The target is the anti-sigma factor antagonist from Amycolatopsis acidicola.

Target sequence, possibly a single domain of the protein: MSEFDEVRSLPVRATDLLRVRREDSASVVVLHFTGDIDLSTAGFLAEQLRLAEESAAPPASLVADLEGVGFLGSAGLMVLARQQEQCERRGIPFLIVGSSRAVVRSIEMAGLETVLRVVPTIQEALAV

Starting nanobody, numbered sequentially along the chain: EVQLVESGGGLVQAGGSLRLSCVASGISIAGDILAWYRQPPGNERDWVATISSRGTNYADSVKGRFTVSRDNAKNTLYLQMNSLEPEDTATYYCWDLLKDIWGQGTLVTVSS

Structure prediction before any mutation:
């Protein structure tokens, strides 16, 4: 619904392998990632999540939308898990949107289903 | 110096038990996400078990037989392995996911 909620798209200069689009509202910061998350892009993922968390004012939540992610390797899983633990310590909900095999299977194969909160749609992430 | 050191591996008969230890030094593991992996001879590392503040999780192949735990006071991660089978033969590694530190491994050999 296009109400008076202020959603700001903050385009970030894309790398060759991973891009982000940020959307802010009063109650949530959403980062939409597109590309591959591997050793070469994990630092970019970490920095973007860190910046979004720093700008979040409680009780705001942070959402990493990985629907556009074609590969999620161990370096990316490490970043996501670290972010989850950090957000939990600050009382900031952190959710991952992902329904693709690349995202869901990678999390399962690392045994992180109980650590990471993954929902299949952005609508579900916003309803939390 | 920051390190994780596994111990407790060895030769055991099928059906037997071992308890592996992973002692951390130079860092605290309290509150971290910790995992056990294993590397069978000639194969890649496979996930075995994970422990975090939210609980534990296990690979299907070890569920019901292995138990991961930790003692924060001793800065030590454990893996209790019961009903061992020859296919459990591997080098077992501990991993502190949040700090990205691996141990050097301890060999477990299960003979029939």
């Amino acid at each position: 619904m296009s109400e008076f909620d202020e959603v700001r798209s903050l385009p970030v200069r894309a790398t060759d392998l991973l891009r982000v689009r940020r959307e802010d509202s009063a109650s949530v910061v959403v980062l939409h990632f597109t590309g591959d998350i591997d050793l070469s892009t994990a630092g970019f993922l970490a920095e973007q999540l860190r910046l979004a968390e720093e700008s979040a004012a409680p009780p705001a939540s942070l959402v990493a939308d990985l629907e556009g992610v074609g590969f999620l390797g161990s370096a990316g899983l490490m970043v996501l898990a670290r972010q989850q633990e950090q957000c939990e310590r600050r009382g900031i909900p952190f959710l991952i949107v992902g329904s693709s095999r690349a995202v869901v299977r990678s999390i399962e194969m690392a045994g992180l289903e109980t650590v990471l909160r993954v929902v299949p749609t952005i609508q579900e992430a916003l309803a939390v | 110096e920051v390190q994780l050191v596994e111990s407790g591996g060895g030769l055991v008969q099928a059906g037997g038990s071992l308890r592996l230890s992973c002692v951390a030094s130079g860092i605290s593991i309290a509150g971290d996400i910790l995992a056990w992996y294993r590397q069978p001879p000639g194969n890649e590392r496979d996930w075995v078990a994970t422990i975090s503040s939210r609980g534990t999780n296990y690979a299907d192949s070890v569920k019901g037989r292995f138990t991961v735990s930790r003692d924060n006071a001793k800065n030590t991660l454990y893996l209790q392995m019961n009903s061992l089978e020859p296919e459990d033969t591997a080098t077992y590694y501990c991993w502190d996911l949040l700090k990205d530190i691996w141990g050097q491994g301890t060999l477990v050999t299960v003979s029939s």

All structures and outcomes here are computed predictions, and none has been tested by experiment.

What does K99T, in the binder's CDR3, do?

Prediction: The candidate is expected to be a weaker binder, and the starting design remains the baseline. Lys99 only grazes the target's Arg82, yet with threonine the binder cannot be placed confidently. So faint a contact does not explain the loss.

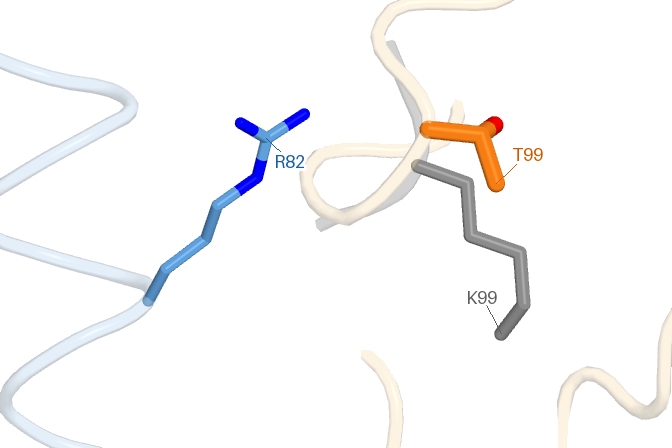
K99T is laid onto the earlier pose beside Arg82, with the old side chain gray, the new one orange and the target residue blue. In every panel, a dashed line is a polar contact in that particular model; some don't hold up in repeat predictions, and the text doesn't count them.

How does T50S, in CDR2, fare?

Prediction: It is predicted to bind worse, so Thr50 stays. Threonine lightly touches the target's Ala110 and Gly111, where a helix gives way to a loop. Serine keeps the hydroxyl but lacks a methyl group, which may help the fit there, though the candidate has no reliable pose to confirm this.

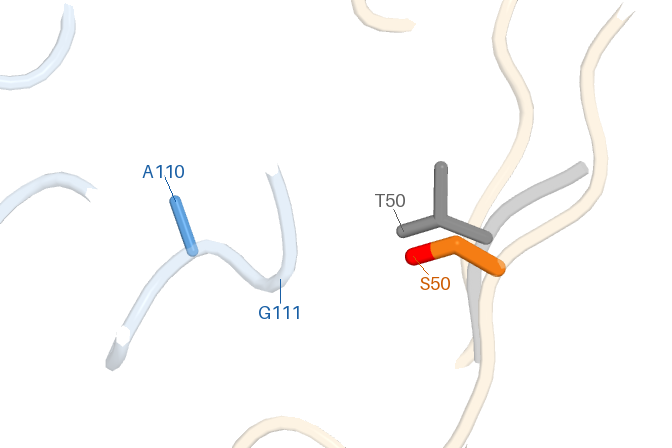
T50S is shown with the target's Ala110 and Gly111.

What happens with S52D/R54H/D100E, spanning CDR2 and CDR3?

Prediction: This is a predicted loss, and none of it is kept. In the baseline, Ser52 brushes the target's Val115, Arg54 rests against target Thr114 and hydrogen-bonds to its backbone, and Asp100 lies against target Met78. The new contacts are uncertain. A more negative CDR2 may suit the nearby target glutamates poorly, but no single substitution can be blamed.

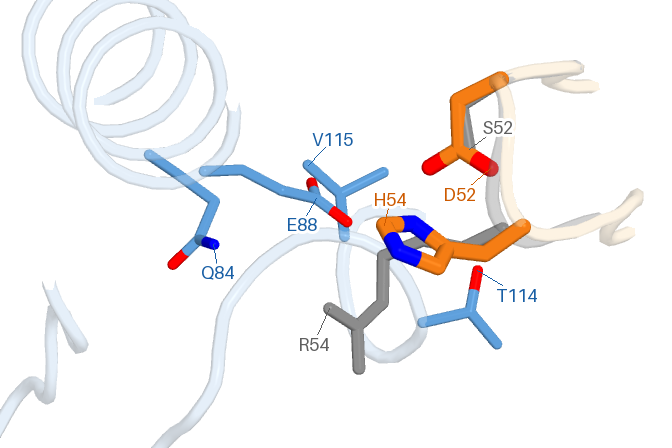
R54H and S52D are overlaid on the earlier pose near the target's Gln84, Glu88, Thr114 and Val115.

How does S52Q/L98W/D100S, in the same two loops, compare?

Prediction: Weaker binding is expected, and the baseline stands. Leu98 sits against Arg82 and Glu85 on a target helix, and its backbone hydrogen-bonds to that arginine. Tryptophan may be too bulky here, but the residues facing target Val115 and Met78 change too, and no trustworthy pose emerges.

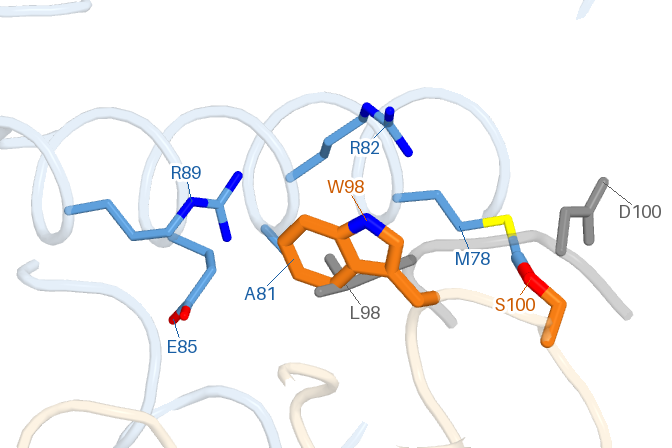
L98W and D100S appear with the target's Met78, Ala81, Arg82, Glu85 and Arg89.

What is the effect of N57I in CDR2?

Prediction: The candidate is predicted to bind worse and is set aside. Asn57 hydrogen-bonds to the target's Glu113, which an isoleucine side chain cannot do. Losing that bond may be costly in this background, although the new placement is too uncertain to tell.

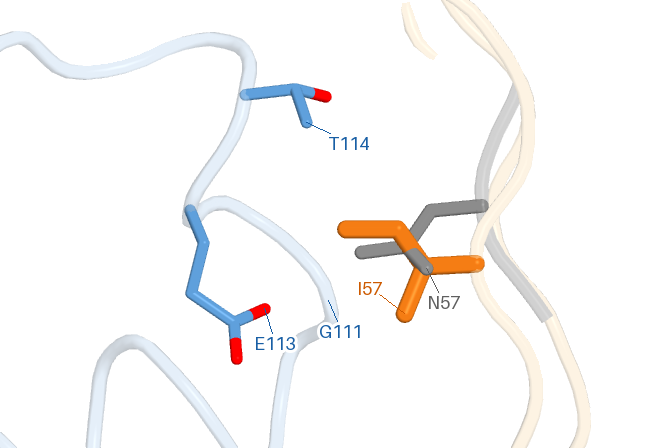
N57I is shown with the target's Gly111, Glu113 and Thr114.

What follows from I33Q in CDR1?

Prediction: A loss is predicted, so Ile33 is retained. It makes a hydrophobic contact with the target's Val115. Polar glutamine is plausibly a poorer partner for valine, and the candidate finds no convincing position on the target.

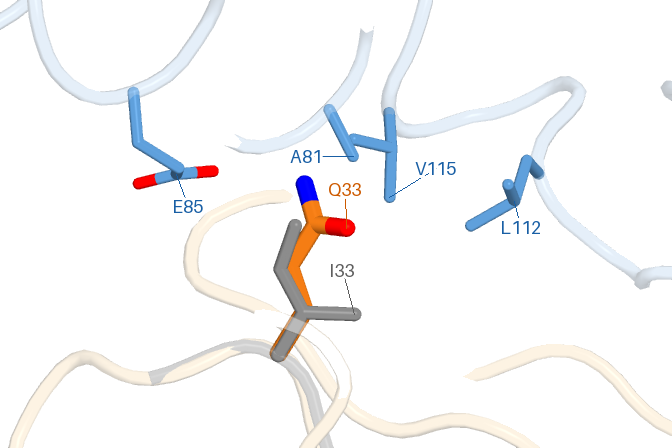
I33Q is laid onto the earlier pose among the target's Ala81, Glu85, Leu112 and Val115.

How does L97I, in CDR3, fare?

Prediction: The candidate is expected to be a stronger binder and becomes the baseline. Leu97 presses against the target's Met78, Ala81 and Leu112, whereas Ile97 only skims Met78, Ala110 and Leu112. The added contacts arise elsewhere in the binder: Ile33 reaches target Leu112, framework Tyr37 hydrogen-bonds to the backbone of target Met109, and Trp95 meets target Ser74. Isoleucine is the same size as leucine but branches closer to the backbone, which may let the surrounding surface settle more snugly.

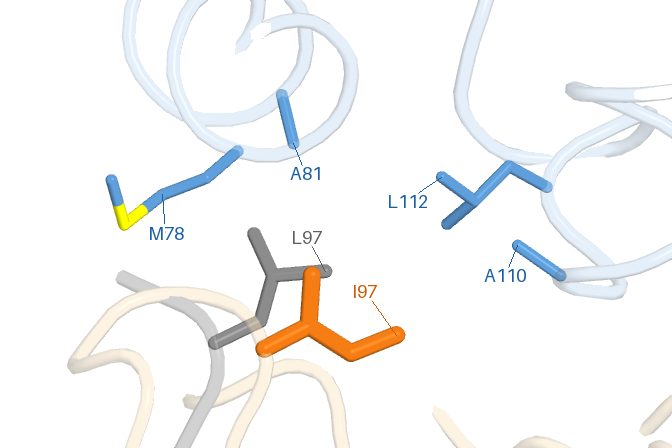
L97I is shown with the target's Met78, Ala81, Ala110 and Leu112.

With Ile97 in place, what does S28T/I33V/K99R do in CDR1 and CDR3?

Prediction: Binding is predicted to worsen, and the baseline holds. Ser28 has no lasting contact with the target, Ile33 nestles against target Leu112 and Val115, and Lys99 grazes target Arg82. Valine could underfill the hydrophobic patch, but with simultaneous substitutions and no dependable pose, that remains a guess.

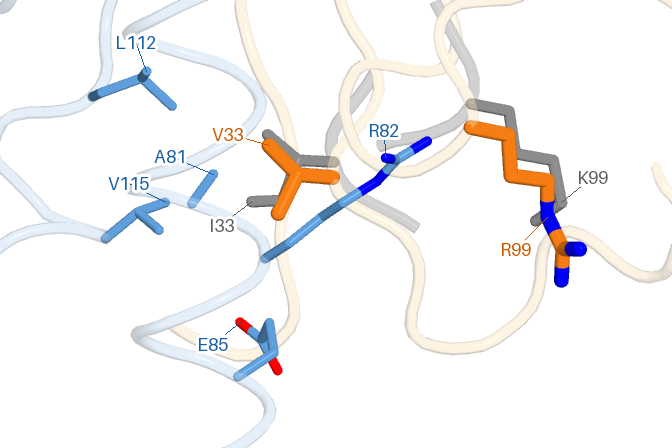
I33V and K99R appear with the target's Ala81, Arg82, Glu85, Leu112 and Val115.

What comes of T50I/R54Y/N57K, all in CDR2?

Prediction: The predicted loss is large, and all three are dropped. In this baseline, Thr50 hydrogen-bonds to the backbone of target Ala110 and leans on target Gly111, Arg54 forms a salt bridge with target Glu88, and Asn57 hydrogen-bonds to target Glu113. Isoleucine has no hydroxyl, tyrosine has no positive charge, and lysine is longer than asparagine. Together they probably disrupt these polar contacts, though the resulting arrangement is unresolved.

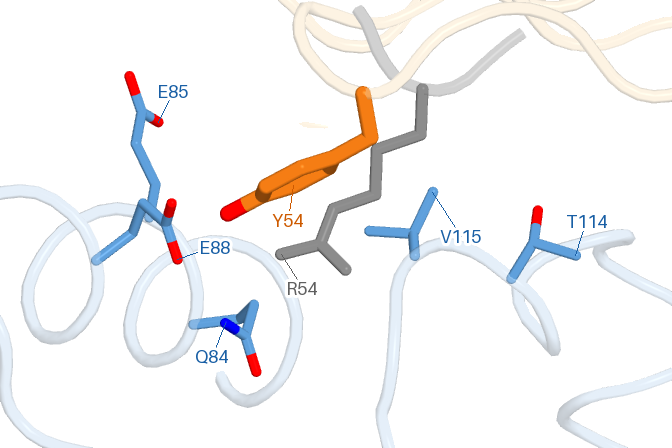
R54Y is shown with the target's Gln84, Glu85, Glu88, Thr114 and Val115.

What does L98N do in CDR3?

Prediction: This candidate is expected to be a far weaker binder, so Leu98 stays. Leucine lies across the target's Ala81, Arg82 and Glu85, while the asparagine version cannot be positioned reliably. Even charged residues have hydrocarbon stems, and those likely offer a surface better suited to leucine than to a small polar amide.

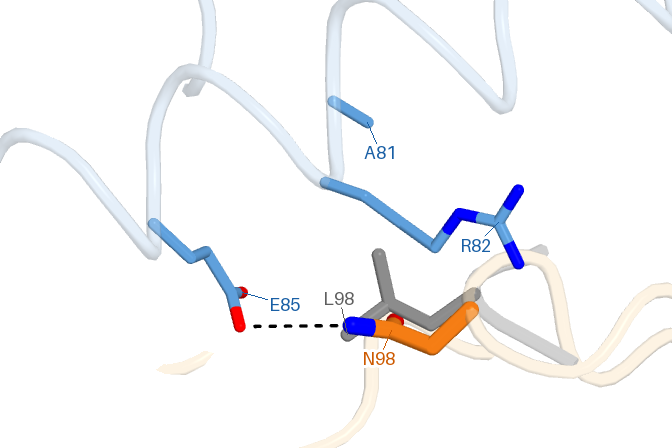
L98N is shown beside the target's Ala81, Arg82 and Glu85.

How does K99T fare now that CDR3 carries Ile97?

Prediction: Predicted binding is about the same, and the baseline keeps Lys99. Either side chain just brushes the target's Arg82. Elsewhere, binder Asn57 gains contact with target Gly111, while binder Tyr37 loses its hydrogen bond to the backbone of target Met109. The same substitution is a predicted loss in the starting design, so its effect depends on the surrounding sequence.

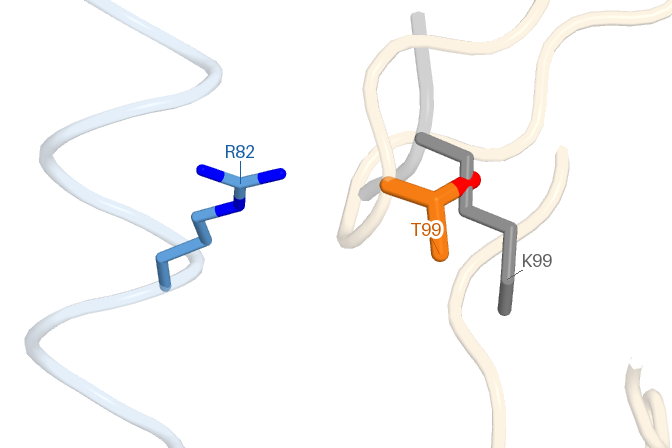
K99T is shown next to the target's Arg82.

What happens with S53N/N57I/D100N, across CDR2 and CDR3?

Prediction: The predicted gain is large, and this candidate becomes the baseline. Binder position 53 has no steady target contact before or after. Ile57 gives up asparagine's hydrogen bond to target Glu113 and instead lies along the target loop at Gly111 and Glu113. Asn100 keeps aspartate's contact with target Met78 and also touches and hydrogen-bonds to target Ser74. Binder Trp95 now reaches target Leu77 as well.

A neutral amide may be easier to bury beside methionine than a charged carboxylate, and it can donate hydrogen bonds as well as accept them. Still, no substitution earns the credit alone. N57I by itself is a predicted loss in the starting design, so here it either suits the new context or is outweighed by its companions.

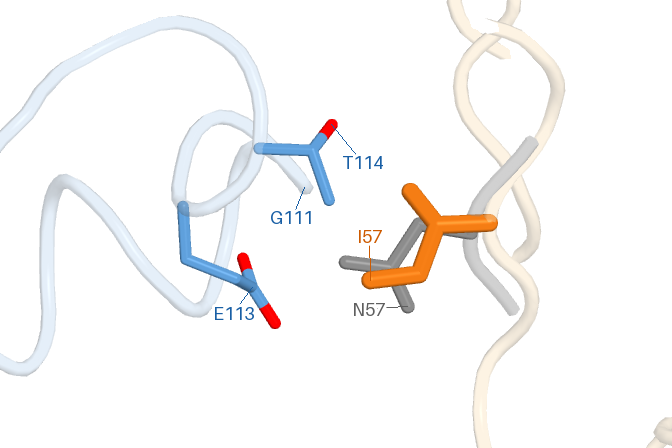
N57I appears with the target's Gly111, Glu113 and Thr114.

How does I97M/L98Y/K99E, in CDR3, compare with this baseline?

Prediction: It is predicted to bind far worse and is not kept. Ile97 now rests on target Leu112, Leu98 holds its place on the target helix, and Lys99 skims target Met78 and Arg82. A flexible methionine, a large ring and a reversed charge may together reshape the loop, but there is no credible pose to show how.

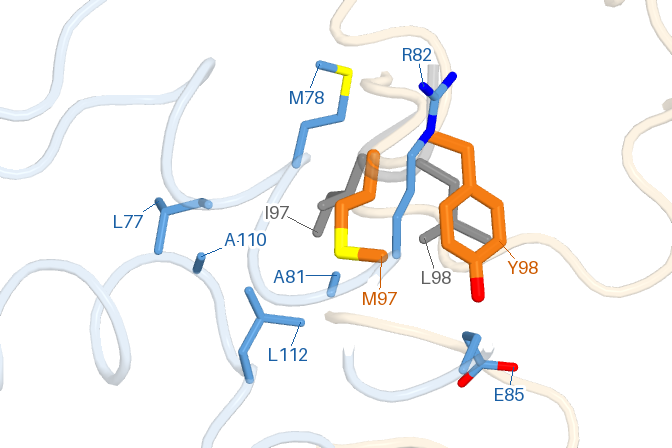
L98Y and I97M are overlaid on the earlier pose, with target residues including Met78, Ala81, Arg82, Glu85 and Leu112.

What is the effect of T50I/N53Q/N100D, in CDR2 and CDR3?

Prediction: Much weaker binding is expected, leaving the baseline unchanged. Isoleucine removes the hydroxyl with which Thr50 can bond to the backbone of target Ala110. Aspartate restores a charge where Asn100 meets target Ser74 and Met78, while Asn53 has no steady contact to lose. Either of the first two changes could matter, but the candidate's placement is uncertain and their effects cannot be separated.

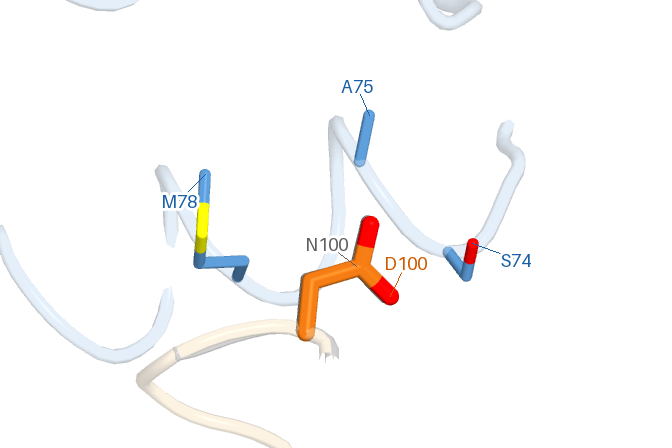
N100D is laid onto the earlier pose near the target's Ser74, Ala75 and Met78.

What does I97M/L98N/K99V do in CDR3?

Prediction: A large loss is predicted, and the baseline stays. The substitutions replace Ile97 against target Leu112, Leu98 on the target helix and the lightly engaged Lys99, and the new contacts cannot be read with confidence. L98N is a reasonable suspect, given its large predicted loss alone in an earlier baseline, but the others may contribute.

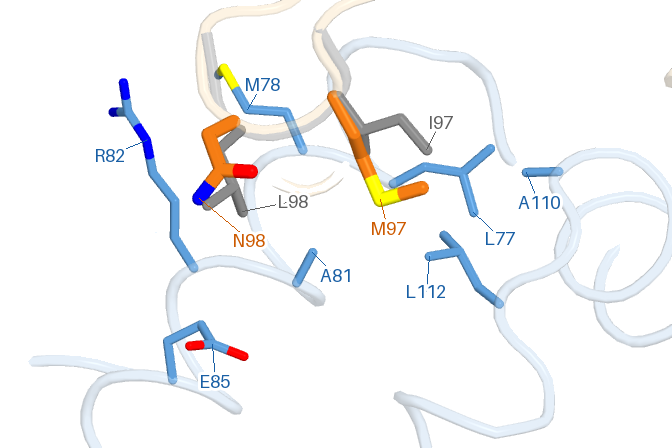
I97M and L98N appear with target residues including Met78, Ala81, Arg82, Glu85 and Leu112.

How does L98I, in CDR3, fare?

Prediction: The candidate is predicted to bind far worse, so leucine is retained. Like Leu98, Ile98 contacts the target's Ala81, Arg82 and Glu85 and makes the backbone hydrogen bond to Arg82. However, binder Trp95 loses touch with target Leu77. Different branching may shift CDR3, although this modest change in contacts hardly accounts for the size of the loss.

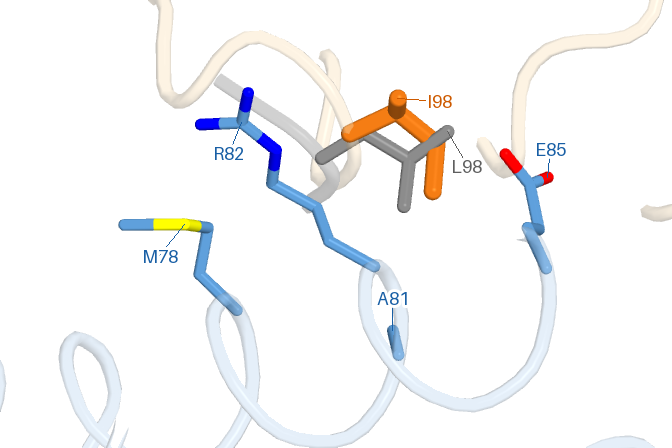
L98I is shown with the target's Met78, Ala81, Arg82 and Glu85.

What does L98F do at the same position?

Prediction: It is expected to be a much weaker binder and is not adopted. Phe98 keeps the backbone hydrogen bond to target Arg82 and the contacts with target Ala81 and Glu85, but no longer lies against the arginine. Binder Trp95 again parts from target Leu77. Taken with the asparagine and isoleucine results, this suggests that position 98 needs leucine's shape as well as its hydrophobicity.

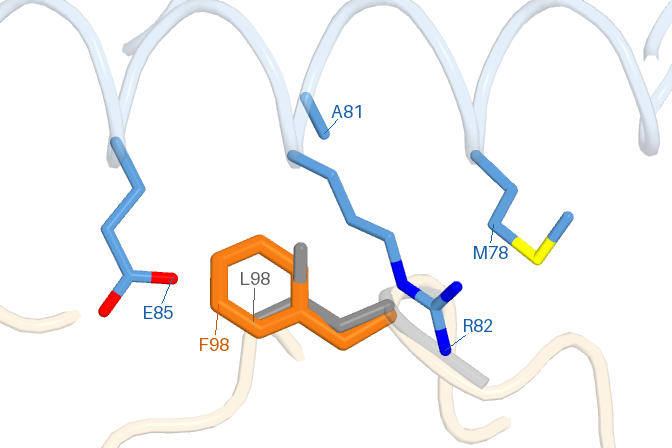
L98F is shown with the target's Met78, Ala81, Arg82 and Glu85.

The best design overall carries S53N/N57I/L97I/D100N. It is predicted to bind far better than the starting nanobody, with moderate confidence in the modelled interface.

Final sequence: EVQLVESGGGLVQAGGSLRLSCVASGISIAGDILAWYRQPPGNERDWVATISNRGTIYADSVKGRFTVSRDNAKNTLYLQMNSLEPEDTATYYCWDILKNIWGQGTLVTVSS

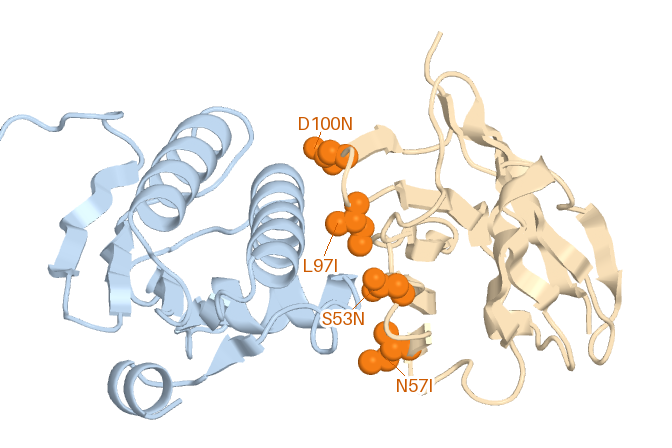
The whole final complex shows the target in pale blue, the binder in pale orange and the side chains that differ from the start as orange spheres.

Against this target, the predictions favor a closely fitted, largely hydrophobic CDR3. Binder Leu98 covers the target helix at Ala81, Arg82 and Glu85, Ile97 meets target Leu112, and Trp95 lies on target Ser74 and Leu77. Shape appears to matter, since isoleucine is preferred to leucine at 97 and the reverse holds at 98. Neutral Asn100, beside target Ser74 and Met78, and nonpolar Ile57, along target Gly111 and Glu113, are supported only as a set with Asn53.

Around that core, the favored binder keeps hydrophobic Ile33 on target Leu112 and Val115, and aromatic framework Trp47 over target Met109 to Gly111. The hydroxyl-bearing Tyr37 and Thr50 bond to the target backbone at Met109 and Ala110, and positive Arg54 pairs with target Glu88. The predictions argue against polar, aromatic or beta-branched replacements at binder position 98, glutamine at 33, serine at 50, and replacing CDR2's polar contacts all at once. Substitutions at 57 and 99 are best judged afresh in each background.